Fitting a minibinder to a bacterial response regulatory domain

The site on this bacterial response regulatory domain-containing protein mixes leucine, methionine and tyrosine side chains with charged and polar neighbours. A binder must cover the oily groups without stranding the polar ones away from water. The structures and binding effects described here may be plausible, but all are computed and none is measured.

Target sequence: MKRIIILNEDLETQMRMYLALSTRYKVEIAEDEAMLMRMIRRKKPRLIFLDGEYSGYAREGKSITKTVRKIKKKYNELHVIAVLNSHANKETNSDHVLYHPVNEKDVRDAVQSLLELSPLTF

Starting binder, a three-helix design of 64 residues: MRELLEEIIAEAEAGDPIARRAVLIAWRTYRHQGERPEYREVFRDFLPEVLEIVGEVEEEEEED

The predicted pose of the binder on its target:
Amino acid sequence: MKRIIILNEDLETQMRMYLALSTRYKVEIAEDEAMLMRMIRRKKPRLIFLDGEYSGYAREGKSITKTVRKIKKKYNELHVIAVLNSHANKETNSDHVLYHPVNEKDVRDAVQSLLELSPLTF
Amino acid sequence: MRELLEEIIAEAEAGDPIARRAVLIAWRTYRHQGERPEYREVFRDFLPEVLEIVGEVEEEEEED
Repeated sequence: MKRIIILNEDLETQMRMYLALSTRYKVEIAEDEAMLMRMIRRKKPRLIFLDGEYSGYAREGKSITKTVRKIKKKYNELHVIAVLNSHANKETNSDHVLYHPVNEKDVRDAVQSLLELSPLTF
Repeated sequence: MRELLEEIIAEAEAGDPIARRAVLIAWRTYRHQGERPEYREVFRDFLPEVLEIVGEVEEEEEED
């Protein structure tokens, strides 16, 4: 099964996303950015979710945009979905963007479009 | 969250492997985040069930 890692600090959102995706994918949760980067290196996921509300961005003077750029530079084949609040309109350089509040259908559809439904979808 | 956790626990007790791992993940996240007050009563109400499931799943992981 293809591996997906989710960086998200909201427990209920984590669980809903985990349940939505775990029937088809091996889903893991990264609790902070350091854990995420270690998991990417060691487990070689095919896709990751980055939550724009991750508390570490403000604390460390980072942004989700810079984080996506750093990850894509090092892991150019890794798909990145950014999850932003509805008022965020910055370009993230991610492969797809979802907006809070997310639902299970949108989460599954986004992953399928990147991993399963390539350009040959008719 | 209470309804979601209760549902996942019921499915895990019925043997669903996705639900069993979901309980493990929820417990680990709750503990890592310092047992946030908004979830504390929920986990307290189901603590025996959660700990039993977590213990079983963790033992299975160590066997690999």

Each step makes one or two swaps in the baseline, the best design so far, and is compared with it. Swapped residues always belong to the binder, and the residues they touch belong to the target.

Step 1. Q: In the binder's second helix, Ile25 rests on the target's Met15 and Tyr18, while Arg28 grazes Glu31. Which way does binding move with I25V and R28L? A: Downward, in the prediction, so the baseline stays. Val25 keeps Tyr18 but loses Met15, Leu28 has no lasting contact, and the binder's Thr29 stops packing against Gln14. Valine may be too short, though either swap could be responsible.

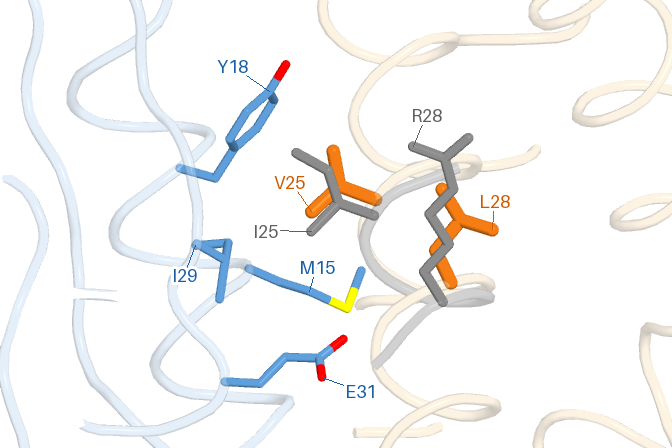
I25V and R28L beside the target's Met15, Tyr18, Ile29 and Glu31, with old side chains gray, new ones orange and target residues blue. These views use one predicted model apiece and draw its polar contacts as dashes; the text counts only contacts that most of the models share.

Step 2. Q: Thr29, in the second helix, touches Leu11 and Gln14 and hydrogen-bonds to the latter, while Tyr39, in the third, lies against Leu11. Are T29S and Y39D likely to harm binding? A: No, they are predicted to help, and both enter the baseline. Ser29 hydrogen-bonds to Gln14 and Glu31, Asp39 still touches Leu11, and the binder's Met1, Leu4 and Ile8 gain contact with Met15. Smaller side chains may let the binder settle closer, but the credit cannot be divided.

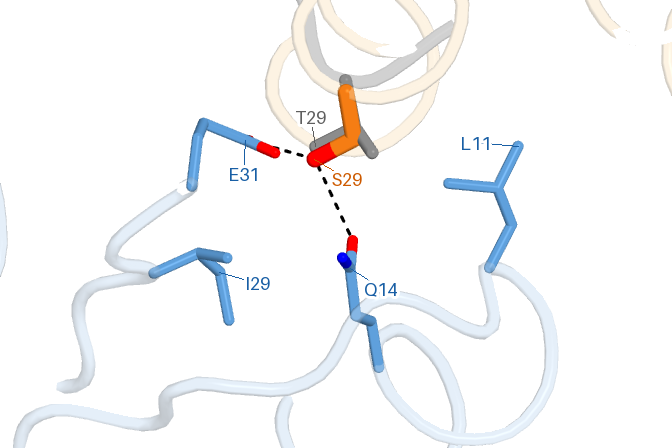
T29S near the target's Leu11, Gln14, Ile29 and Glu31.

Step 3. Q: Arg21, in the second helix, leans on Tyr18. How does R21K affect the thermodynamic favourability of binding? A: It is essentially unaffected in the model, and arginine stays. Lys21 also leans on Tyr18, probably because both residues offer the ring a long carbon stem with a positive tip.

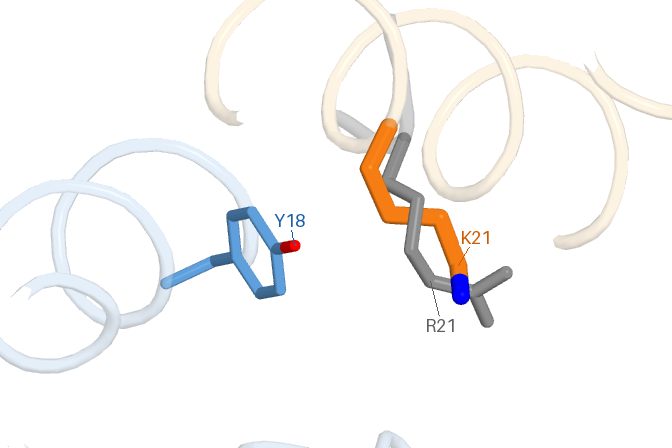
R21K beside the target's Tyr18.

Step 4. Q: Ile8, in the first helix, contacts Met15 and Leu19, while Arg28 has no steady partner. Do I8L and R28Y make the binder stick better? A: No, predicted binding worsens, and neither is kept. Leu8 touches the same residues and Tyr28 finds no partner, so the contacts do not explain the loss.

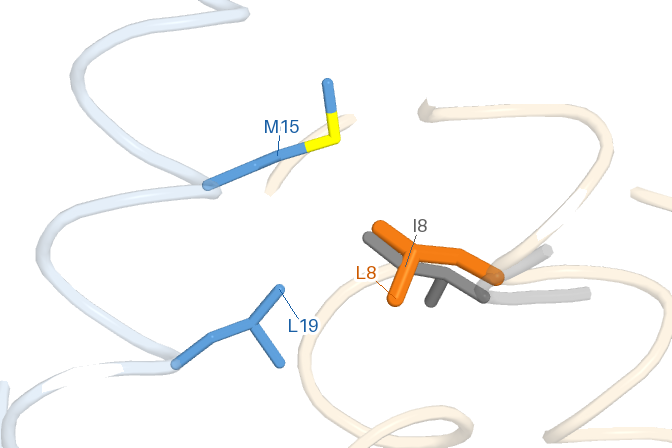
I8L beside the target's Met15 and Leu19.

Step 5. Q: Gln33, in the second helix, hydrogen-bonds to the backbone of Glu9, and Arg28 remains unengaged. Will the target be held less tightly after R28Y and Q33Y? A: No, about equally tightly by prediction, so the baseline stands. Tyr33 lies against Glu9, Leu11 and Glu31 and bonds to the Glu31 backbone, which replaces the bond to Glu9. Tyr28 only brushes Glu31, and the binder's Ser29 loses its bond to that residue. Gains and losses may cancel.

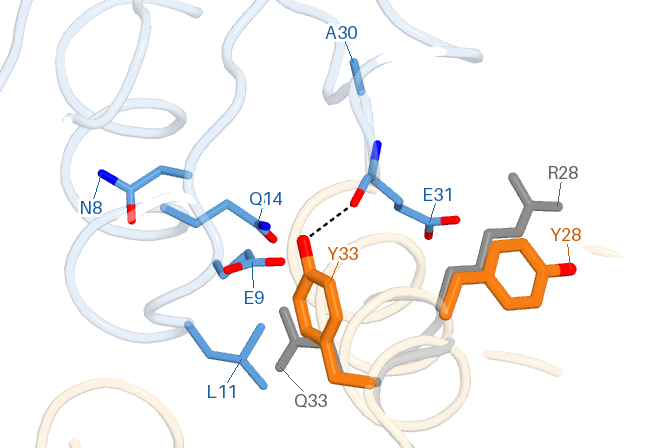
Q33Y and R28Y, with the target's Glu9, Leu11, Gln14 and Glu31.

Step 6. Q: The binder's Ile25 now sits against the target's Tyr18 and Ile29. In which direction does I25L shift binding? A: Upward, as modelled, and Leu25 joins the baseline. Its partners are unchanged, so the reason is uncertain. Leucine branches farther from the backbone than isoleucine or valine, which may suit both the helix and this oily surface.

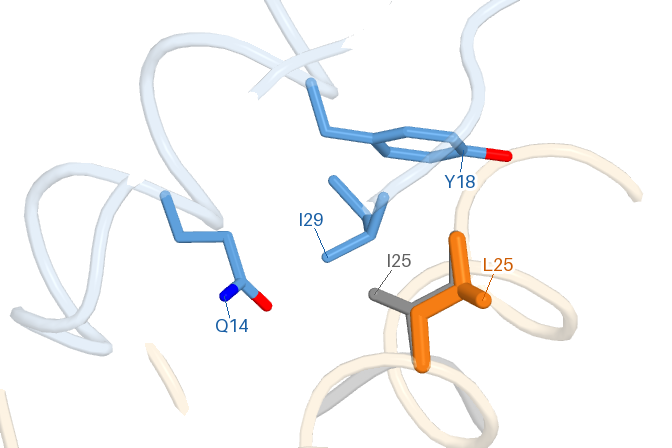
I25L among the target's Gln14, Tyr18 and Ile29.

Step 7. Q: Met1, at the binder's tip, nestles against Leu11, Glu12 and Met15, and its backbone hydrogen-bonds to Glu12. Tyr30, in the second helix, skims Leu11. Are M1Y and Y30M likely to be harmful? A: Yes, predicted binding suffers greatly, and both are dropped. The model cannot place this binder reliably. A rigid ring may not fit where flexible methionine does, or losing Tyr30 may disturb the fold.

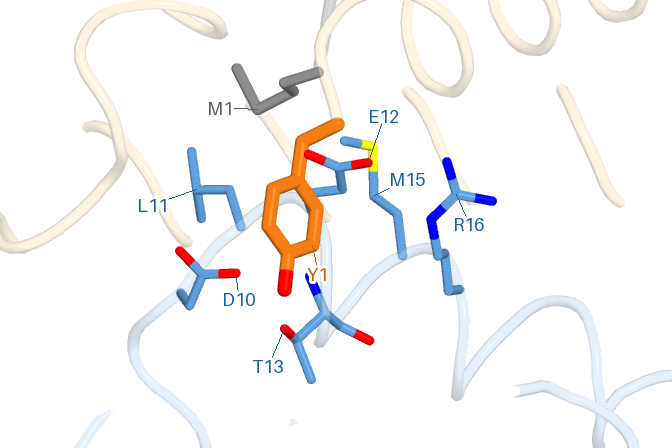
M1Y laid onto the earlier design's pose, near the target's Leu11, Glu12 and Met15.

Step 8. Q: Met1 has those same partners, and Ala22, in the second helix, sits against Tyr18. What do M1Y and A22R do to the favourability of binding? A: It falls steeply in the prediction, leaving the baseline as it is. Again no trustworthy arrangement emerges. The recurrence casts suspicion on M1Y, although a long, charged arginine in alanine's small space could be damaging by itself.

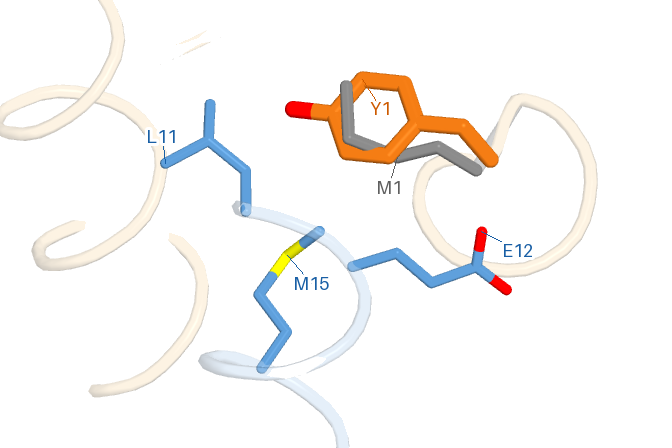
M1Y overlaid on the earlier design's pose, with the target's Leu11, Glu12 and Met15.

Step 9. Q: Arg21 rests on Tyr18, and Arg36, in a binder loop, just reaches Glu9. Do R21I and R36E improve the grip? A: No, the predicted grip is far worse, and both are discarded. The binder's placement is too uncertain to read contacts from. Isoleucine lacks the reach and charge that arginine and lysine share, and Glu36 may be repelled by the target's acidic Glu9. Either could matter.

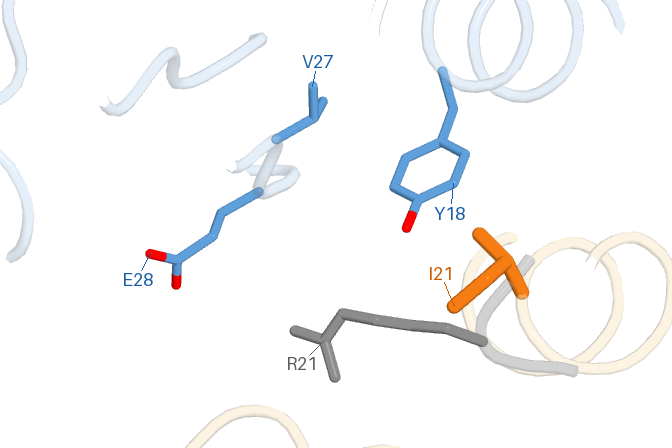
R21I near the target's Tyr18, Val27 and Glu28.

Step 10. Q: In the first helix, Leu4 packs against Glu12, Met15 and Arg16, while Leu5 grazes Met15. Is the target bound less tightly after L4V and L5M? A: Yes, much less tightly in the model, so both leucines stay. No dependable pose is found. Shorter valine may leave a gap over Met15, but its effect is not separated from that of L5M.

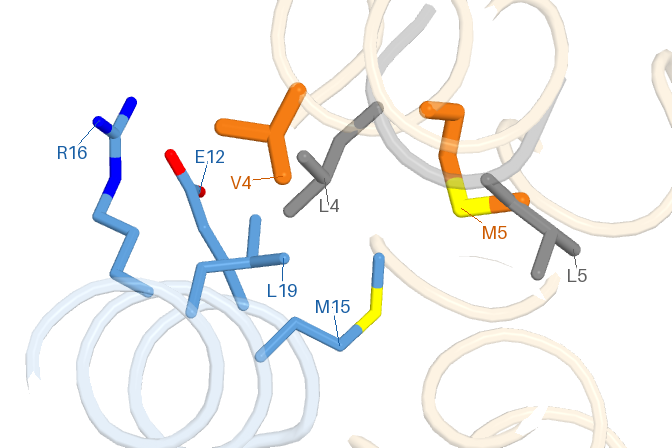
L4V and L5M near the target's Glu12, Met15, Arg16 and Leu19.

Step 11. Q: Leu4 covers that same patch, and Arg36 lightly touches Glu9. Which way does binding go with L4D and R36Y? A: Sharply downward, by prediction, and neither is carried forward. The model offers no credible placement. Aspartate would put a negative charge against Met15 and near Glu12, a likely penalty, though losing Arg36 may also contribute.

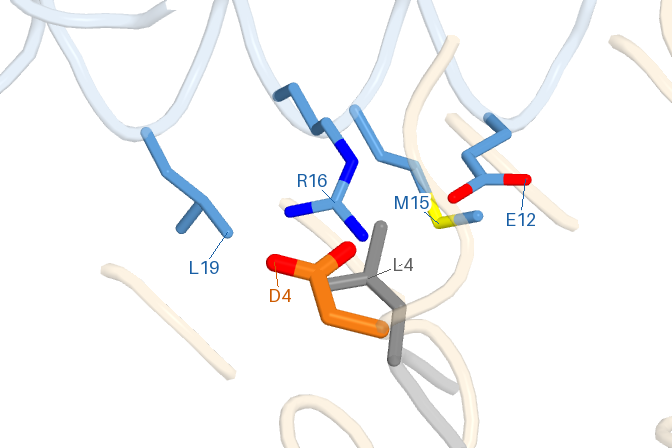
L4D laid onto the earlier design's pose, by the target's Glu12, Met15, Arg16 and Leu19.

Step 12. Q: Ile8 touches Met15 and Leu19, while Glu63, late in the third helix, makes no lasting contact. Are I8V and E63A likely to hurt binding? A: No, they are computed to be beneficial, and the baseline takes both. Val8 keeps Met15 but lets go of Leu19, and Ala63 has no partner, so the contacts offer no clear explanation. Valine retains the branching that leucine alters in step 4, and E63A removes a negative charge. Either might help.

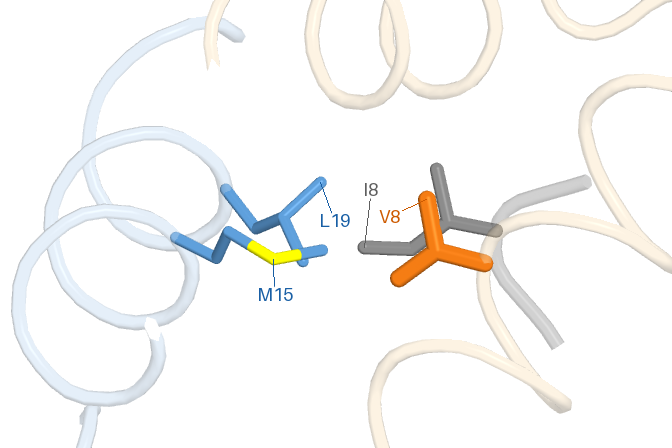
I8V beside the target's Met15 and Leu19.

Step 13. Q: Neither Glu59, in the third helix, nor the terminal Asp64 steadily touches the target. How do E59A and D64N affect the favourability of binding? A: It goes up in the prediction, and both are kept. The new residues make no steady contact either. Trimming negative charge may ease repulsion within the binder's acidic tail, or between it and the acidic groups at the site.

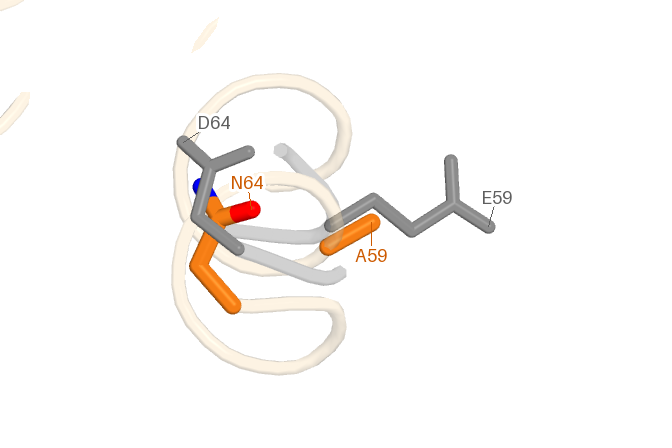
E59A and D64N, with no target residue close enough to be drawn.

Step 14. Q: The binder's Ser29 hydrogen-bonds to Gln14 and Glu31. Does S29P make the binder stick better? A: No, modelled binding is far worse, and serine stays. Pro29 touches Leu11 but loses serine's bonds, while the binder's His32 and Gln33 lose their hold on Glu31 and Glu9. The binder's Leu25 gains contact with Gln14, and its Arg36 forms a salt bridge with Asp10, without making up the loss. Proline lacks a hydroxyl and probably distorts the helix.

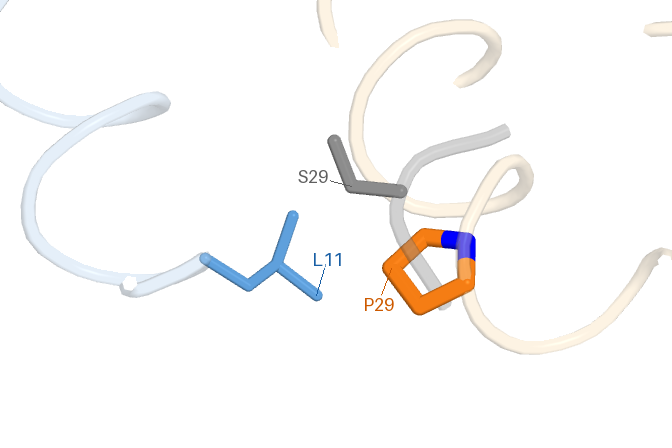
S29P by the target's Leu11, with the old binder laid onto the new pose.

Step 15. Q: Ile18, early in the second helix, covers Tyr18, Ser22 and Thr23, while Gln33 touches Glu9 and bonds to its backbone. Will I18P and Q33K loosen the hold? A: Yes, greatly in the prediction, so both are set aside. Pro18 only skims those partners and Leu19, whereas Lys33 preserves glutamine's contacts and the binder's Tyr30 gains Leu11. The thinner packing at position 18 is the likelier cause, though it is not tested alone.

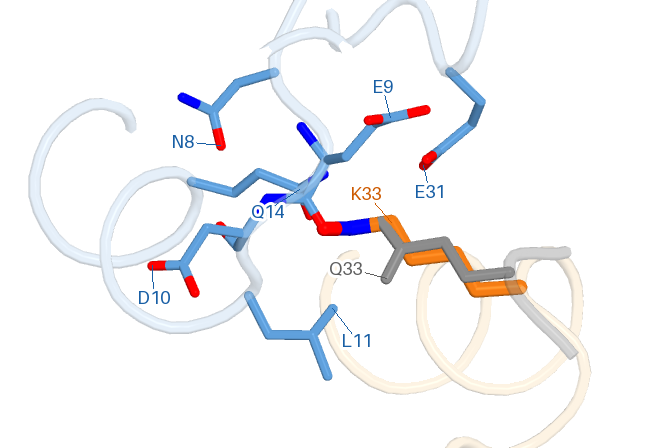
Q33K near the target's Glu9, Asp10, Leu11 and Glu31.

Step 16. Q: Leu4 lies against Glu12, Met15 and Arg16. In which direction does L4Q move binding? A: Downward, as computed, and leucine remains. Gln4 still touches Glu12 and Met15 and adds a hydrogen bond to the Glu12 backbone, but it loses Arg16, and the binder's Ala26 leaves Met15. The new bond apparently cannot replace leucine's oily bulk, a reading that also fits the valine and aspartate variants.

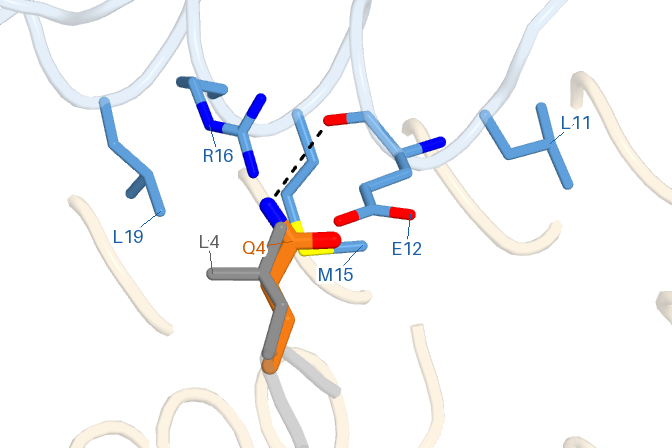
L4Q among the target's Glu12, Met15 and Arg16.

Step 17. Q: Gln33 rests on Glu9 and hydrogen-bonds to its backbone. Is Q33I likely to be harmful? A: No, it is predicted to be roughly neutral, and the baseline keeps glutamine. Ile33 touches Glu9 without the bond, and the binder's Ser29 loses its bond to Glu31. New packing by the binder's Tyr30 on Leu11 and His32 on Asp32 may compensate.

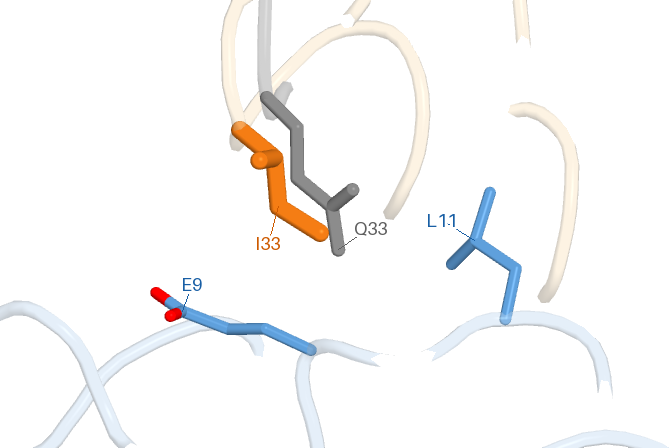
Q33I beside the target's Glu9 and Leu11.

The best design overall comes from step 13 and carries I8V, I25L, T29S, Y39D, E59A, E63A and D64N. It is predicted to bind far better than the starting design, with a confidently modelled interface.

Final sequence: MRELLEEVIAEAEAGDPIARRAVLLAWRSYRHQGERPEDREVFRDFLPEVLEIVGEVEAEEEAN

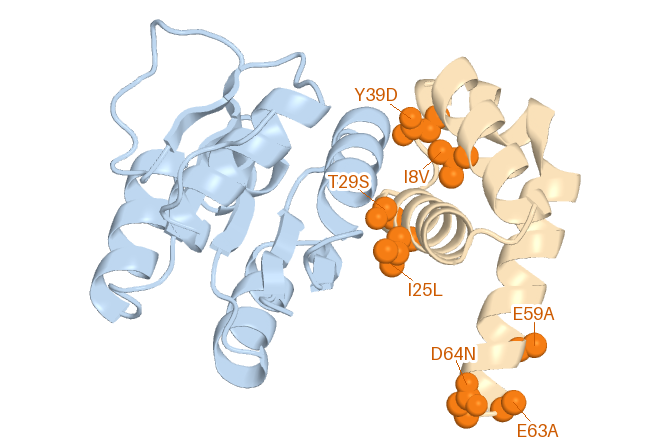
The whole final complex, with the target pale blue, the binder pale orange and side chains that differ from the start as orange spheres.

The predictions favour close, nonpolar cover for the target's Leu11, Met15 and Tyr18. The binder's Met1, Leu4, Val8 and Ala26 gather around Met15, and leucine at position 4 has direct support from a single swap. Against the target's Tyr18, the favoured arrangement is isoleucine at binder position 18, arginine or lysine at 21, alanine at 22 and leucine at 25.

At the polar edge, the predictions favour a small hydroxyl side chain at binder position 29 to bond with the target's Gln14 and Glu31. Serine arrives together with Asp39, which touches Leu11, so their merits remain linked. Position 33 appears tolerant, and a less acidic tail is favoured even without direct contact.

The clearest things to avoid are proline at binder position 29 and a polar replacement for Leu4. Tyrosine at 1, valine at 4, proline at 18, isoleucine at 21, arginine at 22 and replacing Arg36 also accompany large predicted losses, though only in paired swaps.